# Antibody Fv variants against a Clostridioides helix-turn-helix transcriptional regulator

Target, a helix-turn-helix transcriptional regulator from Clostridioides: MNLDRLKELRESRGYTQQMLSTYINMSTSTYNDKEKGKTSFKIEELEKIAKLLKFTKEEIFELLDLD

Starting Fv, numbered sequentially along each chain: VH: QVQLVQSGAEVKKPGASVKVSCKAFGYTFDDDPIHWVRQAPGQGLEWVGWIFHLLDETKYAQKFQGRVTMTRDTSISTAYMELSRLRSDDTAVYYCARIIIGSRLPGFLVWGQGTMVTVSS VL: DIQMTQSPSSVSASVGDRVTIACRASQDILDTVNWYQQRPGKAPQLLIYATDKLQSGVPSRFSGSGSGTDFTLTINSLQPEDFATYYCQQWEQPPLTFGGGTKLEIK

Predicted complex (target, then binder):
């Protein structure tokens, strides 16, 4: 998963880690660990993030390194 | 400029319910979470919960779970908080508050004026 | 739940004084602390977010610092309009708890 791209997308939509994690029912420290690559995102978590941040299909493909 | 305007003061008896409204002006609610915070007379601030209808998500503080319901009506840009089975210790000013999406502000930038709810026999 | 312990609960000070208000989290919350000012009869107003970032329009005499569990709000050279109650708030996780407040009174 392209975590640098995830960070860019989150920031460009105006979300801090704190704000994002609150709305997807995750602690900020847990989110930080996942965004840094210490632990992996679950599919369910990624779906919530994609809905919250309104990812396009193209952006999802970028996050999964599918191009 | 964004404003949140709340419904007027309410006086209720124990066991009743109250529904407080929070209407947005100068901006739509569609993509922004709405939080509710209360303050008992002479006391500190207490987070009640939030609603984010876009994700179909609500979260309530444990002490309110089962007694509070947060809803919205987008057609009139209004959020609601309903608190049931009222007790005298629910007497407080109830605020709605929101963050601004599209900035790096992880805090409550815009607050309603507050709604006094008094619960007395 | 993350508890936010705020101290002192009140402080008396004079115009021109420097005041420091402390807030301690019951667990590591990184830099997810906000500070609010509340004047009597008014809704709270955001002063500082993410520990040390001043909200637009807030005078530079306000500053915030800290990390992890220990955070401070500092007011340099108090002005008459600064006599109010101050709250810290954590944004690590729900419930989004506040400190108990610090009432700043004129001496």
């Amino acid at each position: 998963m392209n975590l640098d791209r995830l960070k860019e997308l989150r920031e460009s939509r105006g979300y801090t880690q704190q704000m994002l994690s609150t709305y997807i029912n995750m602690s900020t420290s847990t989110y930080n660990d996942k965004e840094k690559g210490k632990t992996s995102f679950k599919i369910e978590e990624l779906e919530k993030i994609a809905k919250l941040l309104k990812f396009t299909k193209e952006e999802i493909f970028e996050l999964l390194d599918l191009d | 400029q964004v404003q949140l305007v709340q419904s007027g003061a309410e006086v209720k008896k124990p066991g009743a319910s109250v529904k407080v409204s929070c209407k947005a002006f100068g901006y739509t609610f569609d993509d922004d979470p709405i939080h509710w915070v209360r303050q008992a007379p002479g006391q500190g601030l207490e987070w009640v919960g939030w609603i984010f209808h876009l994700l179909d998500e609500t979260k309530y503080a444990q002490k309110f779970q089962g007694r509070v319901t947060m809803t919205r009506d987008t057609s009139i840009s209004t959020a609601y908080m309903e608190l049931s089975r009222l007790r005298s210790d629910d007497t407080a000013v109830y605020y709605c508050a929101r963050i601004i999406i599209g900035s790096r502000l992880p805090g409550f930038l815009v607050w309603g004026q507050g709604t006094m709810v008094t619960v007395s026999s | 739940d993350i508890q936010m312990t705020q101290s002192p609960s009140s402080v008396s000070a004079s115009v021109g004084d420097r005041v420091t208000i402390a807030c301690r989290a019951s667990q590591d919350i990184l830099d997810t602390v906000n500070w609010y000012q509340q004047r009597p009869g008014k809704a709270p107003q955001l002063l500082i977010y993410a520990t040390d970032k001043l909200q637009s329009g807030v005078p530079s005499r306000f500053s915030g610092s800290g990390s992890g569990t220990d955070f401070t709000l500092t007011i340099n050279s108090l002005q008459p309009e600064d006599f109010a109650t101050y709250y810290c708030q954590q944004w690590e996780q729900p419930p989004l708890t506040f400190g108990g407040g610090t009432k700043l009174e004129i001496k």

All structures and outcomes here are computed predictions, and none was confirmed by experiment.

## CDR-H1, CDR-H3 and the light-chain loops

Trial 1 made heavy-chain D31->W / light-chain Q93->Y in the starting design, the first parent. D31 had formed a salt bridge with target K54, and Q93 had rested against target S27. The result was a predicted loss, and the parent was kept. The variant could not be placed reliably on the target. Removing the charge pair or adding aromatic bulk could each have been responsible.

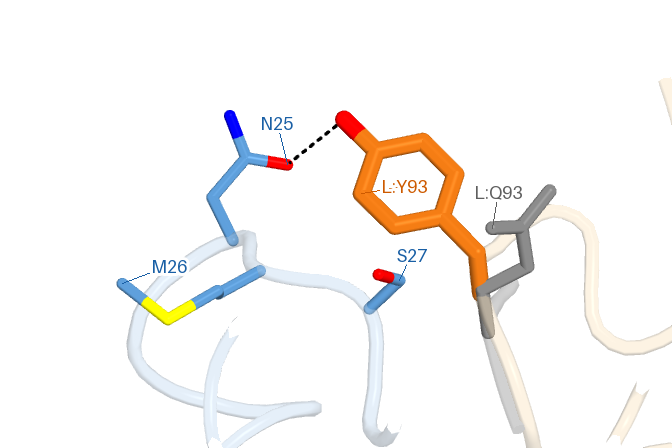
Light-chain Q93->Y beside target N25, M26 and S27, with the old side chain gray, the new one orange and target residues blue. In every panel, a dashed line is a polar contact in that particular model; some don't hold up in repeat predictions, and the text doesn't count them.

Trial 2 combined light-chain L30->F / L96->D. L30 had grazed target T28 and S29, while L96 had packed against target T22. This pair brought a predicted loss, with no dependable pose. One plausible cause was the cost of burying a carboxylate where leucine had made a nonpolar contact.

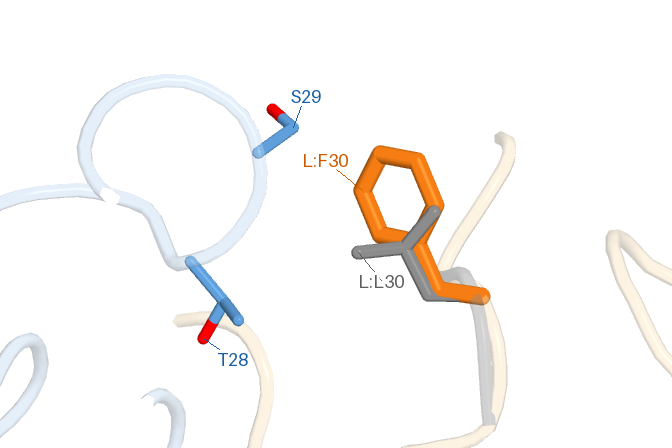
Light-chain L30->F, laid onto the parent's pose, near target T28 and S29.

Trial 3 tested heavy-chain I101->D, at a CDR-H3 residue that had leaned on target Y15. The prediction was essentially unchanged, and the parent stayed. Aspartate found no steady partner and light-chain E92 stopped packing against target T28, but heavy-chain L55 reached target I24, perhaps compensating.

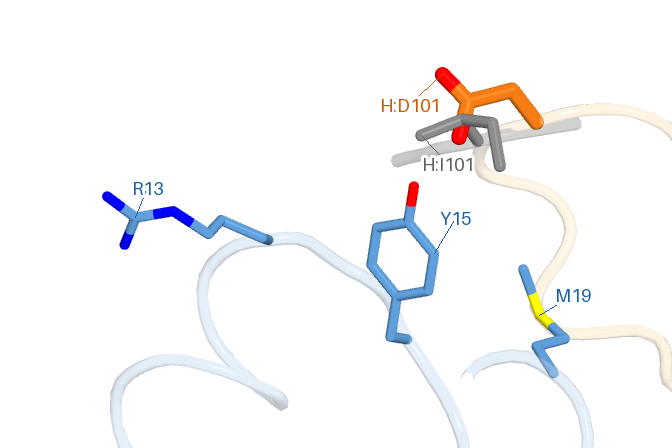
Heavy-chain I101->D with target R13, Y15 and M19.

Trial 4 introduced light-chain T32->Q / P94->I. T32 had sat against target Q18, and P94 had only brushed target T22. A predicted loss followed, and the complex was too uncertain to interpret. The longer glutamine may have crowded the interface, or replacing proline may have reshaped CDR-L3.

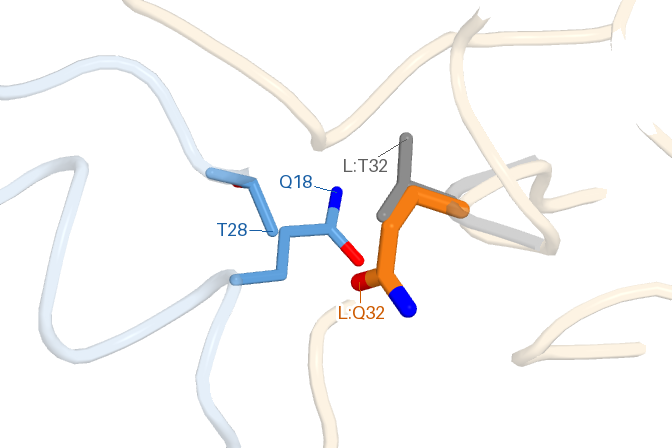
Light-chain T32->Q, overlaid on the parent's pose, with target Q18 and T28.

Trial 5 paired heavy-chain H35->Y / light-chain L30->S. H35 had hydrogen-bonded to target Y23, whereas L30 lay at the fringe of target T28 and S29. The variant showed a predicted loss and had no trustworthy pose. Tyrosine may have been too long to reproduce the histidine's bond, though its effect was not isolated.

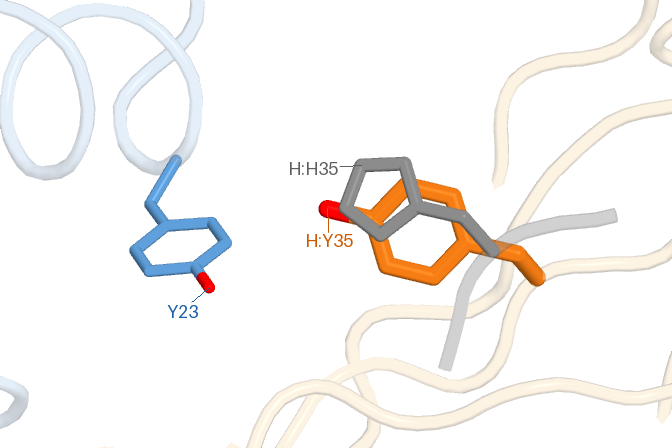
Heavy-chain H35->Y next to target Y23.

Trial 6 made the single substitution heavy-chain L105->I, at a CDR-H3 residue in faint contact with target M19. It produced a large predicted gain and became the parent. Isoleucine touched M19 just as faintly, but contacts appeared elsewhere. Heavy-chain G102 formed a backbone-to-backbone hydrogen bond with target G14, light-chain W91 bonded to target T22, and light-chain L30 met target S29. The beta-branched side chain probably acted indirectly, favoring a loop shape that seated both chains better.

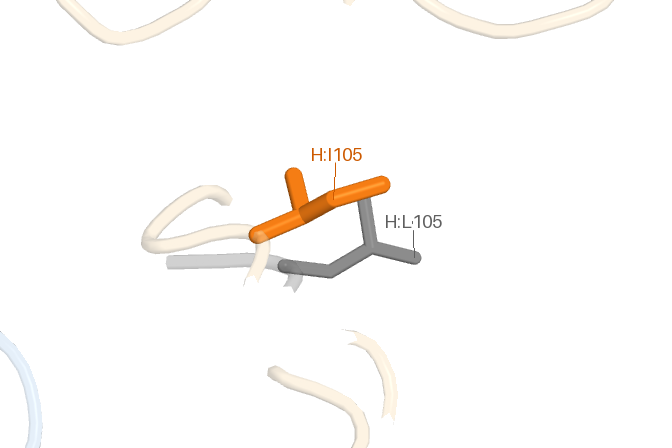
Heavy-chain L105->I, with no target residue near enough to be drawn.

## The pocket around target T22 and Y23

Trial 7 tested heavy-chain W50->D, replacing a CDR-H2 ring that had lain against target Y23. The predicted loss was large. Aspartate hardly reached Y23, and heavy-chain L54 and L55 came away from target K54 and L52, respectively, although light-chain W91 gained a bond to the backbone of target Q18. A small, charged group apparently could not replace the broad indole surface.

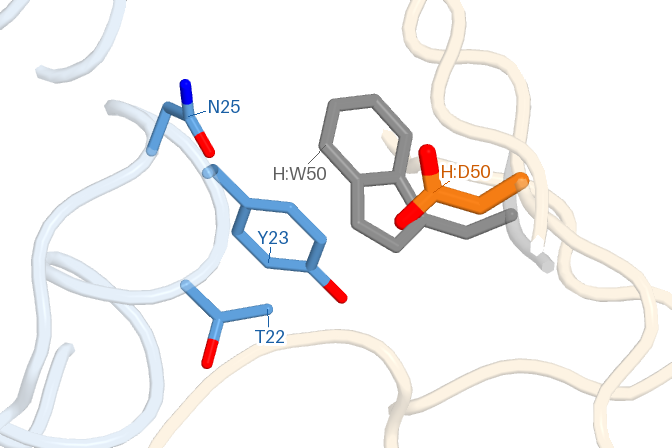
Heavy-chain W50->D with target T22, Y23 and N25.

Trial 8 combined heavy-chain I99->R / light-chain W91->F. I99 had packed against target M19 and Y23, while W91 had rested on target Q18 and hydrogen-bonded to T22 and, through its backbone, T28. This gave a large predicted loss and no reliable placement. Arginine put charge into a nonpolar patch and phenylalanine lacked the indole hydrogen-bond donor, so either could have done the damage.

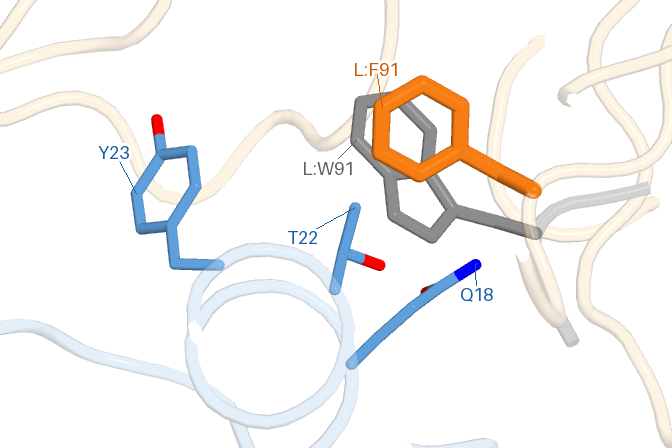
Light-chain W91->F among target Q18, T22 and Y23.

Trial 9 introduced heavy-chain W50->K / light-chain E92->Q. W50 had flanked target Y23, and E92 had held target T28 and S29 through backbone and side-chain hydrogen bonds. The outcome was a predicted loss. The pose shifted: heavy-chain K50 and E57 bonded to target N25, Q92 only skimmed target T22 and T28, and heavy-chain P33 and H35 left Y23. The new bonds seemingly did not repay the disruption of both patches.

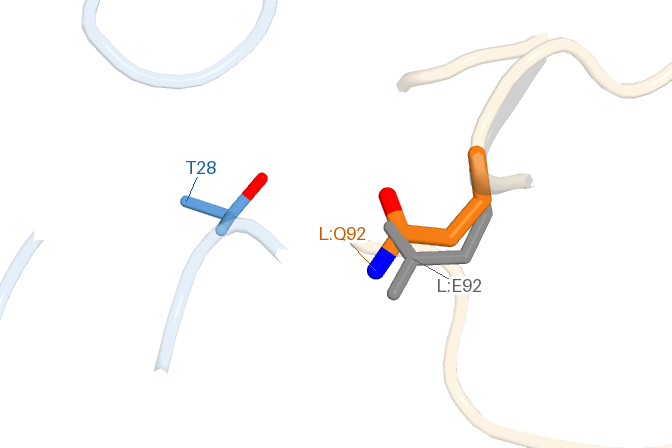
Light-chain E92->Q near target T28, with the parent laid onto the new pose.

Trial 10 made heavy-chain P33->W, where the CDR-H1 proline had packed against target Y23. A large predicted loss resulted. Tryptophan spread across target M19, T22 and Y23, but heavy-chain H35 lost both its hydrogen bond and its packing with Y23. The bulky ring probably displaced a well-fitted polar interaction that mattered more than the added surface.

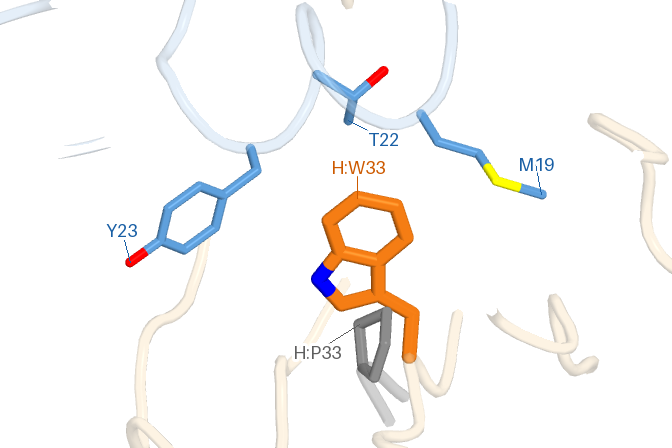
Heavy-chain P33->W with target M19, T22 and Y23.

## CDR-H3 beside target Y15 and M19

Trial 11 paired heavy-chain I99->W / I105->W. I99 had contacted target M19 and Y23, and I105 had just reached M19. The pair caused a large predicted loss, leaving the pose unresolved. The indoles may have overfilled the space or undone the loop shape that I105 appeared to support.

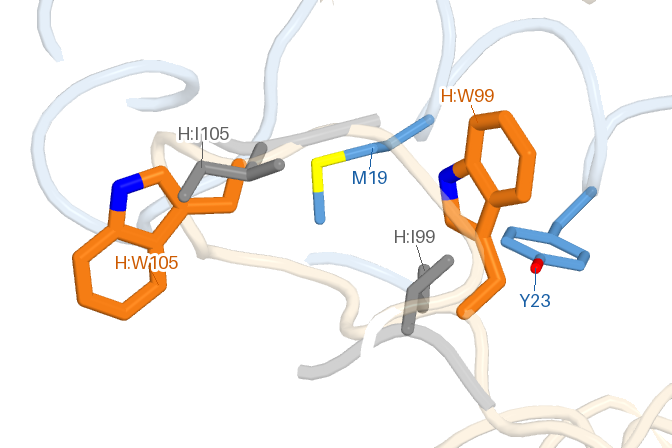
Heavy-chain I99->W / I105->W, laid onto the parent's pose, with target M19 and Y23.

Trial 12 paired heavy-chain I99->V / I101->L. I99 had contacted target M19 and Y23, and I101 had rested on target Y15. This was a predicted gain, and both substitutions were carried forward. V99 only grazed Y23, while L101 covered Y15 and M19. The backbone bond with target G14 passed from heavy-chain G102 to R104, heavy-chain P106 met target T16, and light-chain E92 bonded to target S27. Redistributing aliphatic bulk may have let the loop settle better, though neither substitution was tested alone.

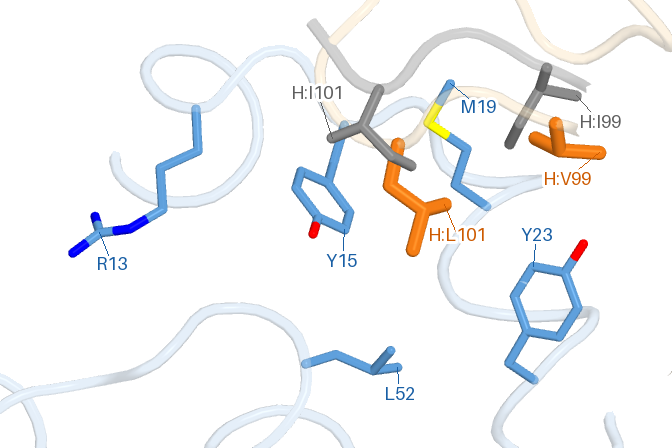
Heavy-chain I99->V / I101->L with target R13, Y15, M19, Y23 and L52.

## CDR-H2, CDR-L3 and the tip of CDR-H3

Trial 13 combined heavy-chain F52->L / R104->G. F52 had packed against target Y23 and L52, while R104 had lain on target G14 and bonded to the backbones of target E11 and G14. The prediction stayed about level, so the parent was retained. Leucine kept only the Y23 contact, and glycine preserved the backbone bond to G14. That bond needs no side chain, which may explain why losing arginine was tolerated here, although opposing effects could also have cancelled.

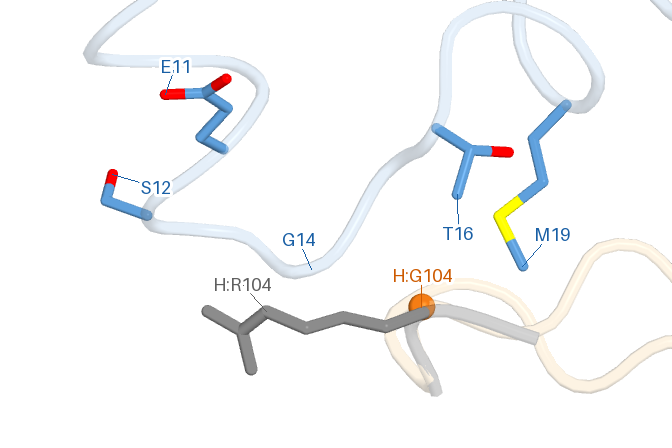
Heavy-chain R104->G with target E11, S12, G14, T16 and M19.

Trial 14 made heavy-chain L54->Q / E57->L in CDR-H2. L54 had touched target L52, and E57 had formed a hydrogen bond to target N25 and a salt bridge with target K48. There was no appreciable predicted change, and neither substitution was kept. Q54 bonded to the backbone of target K51 and L52, while L57 scarcely met target Y23. The new polar contacts may have offset those given up.

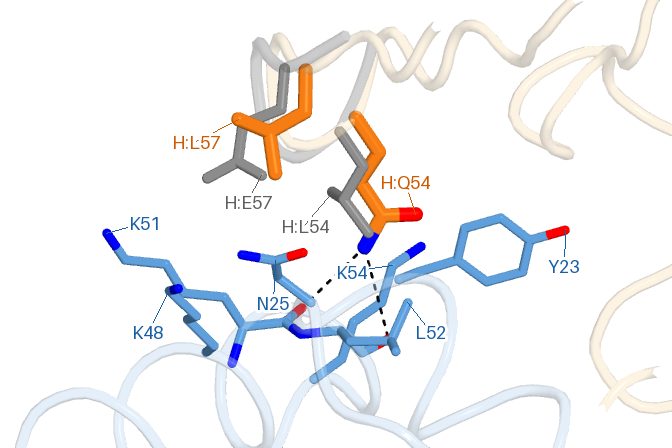
Heavy-chain L54->Q / E57->L with target Y23, N25, K48, K51, L52 and K54.

Trial 15 introduced light-chain W91->Y / E92->H. W91 had engaged target Q18, T22 and T28, and E92 had hydrogen-bonded along target S27, T28 and S29. The variant suffered a large predicted loss. Both new residues were left with backbone hydrogen bonds to target T22. CDR-L3 had thus let go of the S27 to S29 stretch, the likeliest cause, since those hydroxyl and backbone groups offered a natural match for a glutamate and its main chain.

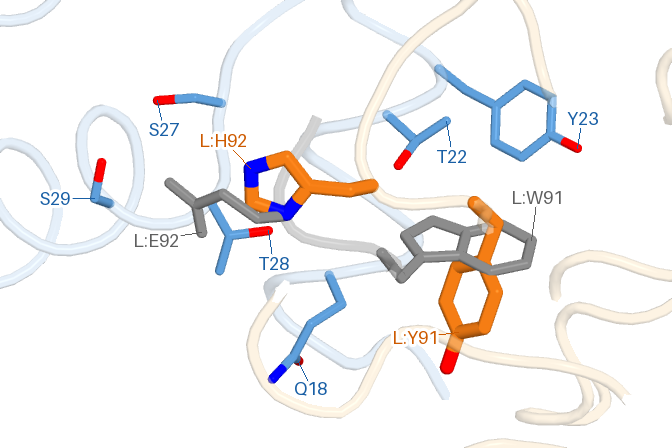
Light-chain W91->Y / E92->H with target Q18, T22, Y23, S27, T28 and S29.

Trial 16 combined heavy-chain F52->L / light-chain P94->S. F52 had lain against target Y23 and L52, and P94 had lightly touched target T22. A predicted gain made this the new parent. Leucine retained Y23, and serine remained marginal at T22. Heavy-chain L55 added packing with target K48 and heavy-chain L101 with Y23, while light-chain T32 left target Q18 and T28 and light-chain E92 lost its bond to target S27. These mixed changes did not clearly explain the gain. Because F52->L had also appeared in the level result of trial 13, either serine helped here or R104->G had masked a benefit there.

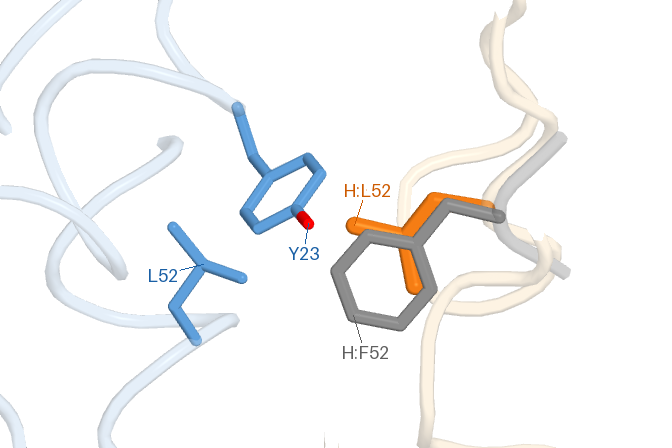
Heavy-chain F52->L beside target Y23 and L52.

Trial 17 tested heavy-chain W50->I / P106->H. W50 had covered target T22 and Y23, and P106 had fitted against target T16 and Q18. The pair led to a large predicted loss, without a credible pose. This agreed with the earlier losses on replacing W50, though exchanging a rigid proline for histidine could also have disturbed CDR-H3.

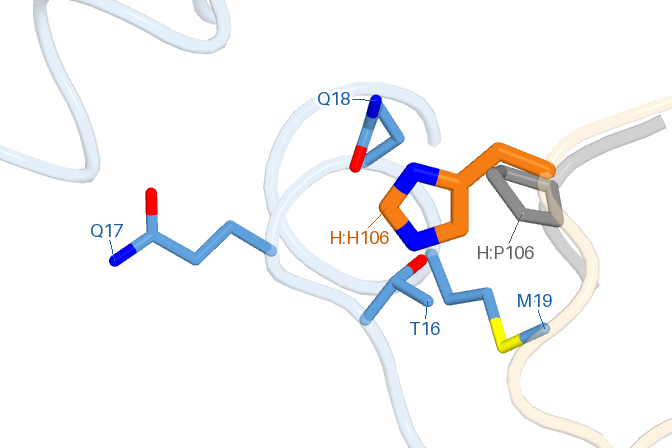
Heavy-chain P106->H, overlaid on the parent's pose, with target T16, Q17, Q18 and M19.

Trial 18 made heavy-chain L55->H / R104->K. L55 had nestled among target Y23, K48, K51 and L52, and R104 had bonded to the backbones of target E11 and G14. The outcome was a predicted loss, and the parent stood. Lysine kept the G14 contacts but not the E11 bond. H55 only brushed K51, while its heavy-chain neighbors L52, L54 and E57 lost their contacts with target Y23, L52 and K48, respectively. Since glycine had been tolerated at heavy-chain 104, the likelier cause was a polar ring where leucine had fitted among nonpolar groups and lysine stems, though this was not isolated.

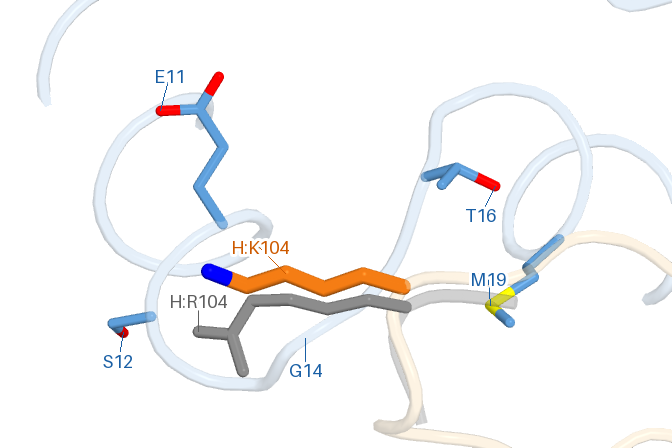
Heavy-chain R104->K with target E11, S12, G14, T16 and M19.

## The whole interface

The best design came from trial 16 and carried heavy-chain F52->L / I99->V / I101->L / L105->I with light-chain P94->S. It showed a large predicted gain over the start, with a confidently modelled interface.

Its sequence: VH: QVQLVQSGAEVKKPGASVKVSCKAFGYTFDDDPIHWVRQAPGQGLEWVGWILHLLDETKYAQKFQGRVTMTRDTSISTAYMELSRLRSDDTAVYYCARVILGSRIPGFLVWGQGTMVTVSS VL: DIQMTQSPSSVSASVGDRVTIACRASQDILDTVNWYQQRPGKAPQLLIYATDKLQSGVPSRFSGSGSGTDFTLTINSLQPEDFATYYCQQWEQSPLTFGGGTKLEIK

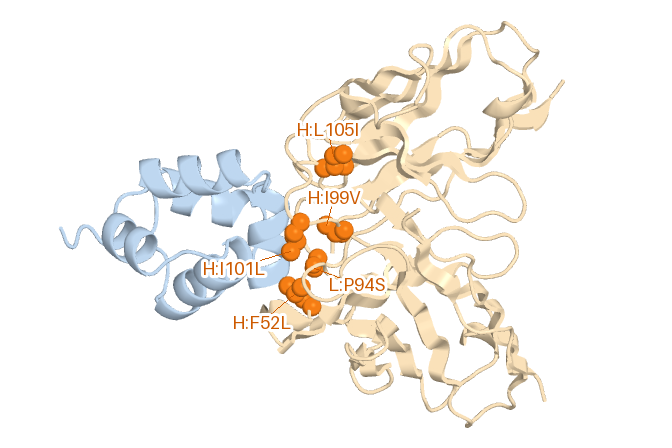
The final complex, with the target pale blue, the binder pale orange and side chains that differ from the start as orange spheres.

The predictions favored a binder that enclosed target Y23 with a compact heavy-chain P33, a hydrogen-bonding H35 and a broad aromatic W50, supported by leucines at heavy-chain 52, 55 and 101. On the other side, they favored light-chain W91 against target Q18 and T22, and light-chain E92 bonded along target T28 and S29. Every variant that replaced either light-chain residue lost ground, though always with a second substitution present.

In heavy-chain CDR-H3, the preference was for modest aliphatic side chains: isoleucine at 105, and valine at 99 together with leucine at 101. The favored loop also kept a backbone bond to target G14 and set P106 against target T16 and Q18. Heavy-chain 54, 57 and 104 looked more permissive within the pairs tried, and heavy-chain D31 kept its salt bridge with target K54.

The predictions argued against bulkier rings at heavy-chain 33 and against stripping the ring from heavy-chain 50. Paired substitutions also suggested avoiding added bulk at heavy-chain 35, 99 and 105, and charged or polar residues at heavy-chain 55 and 99 or light-chain 96.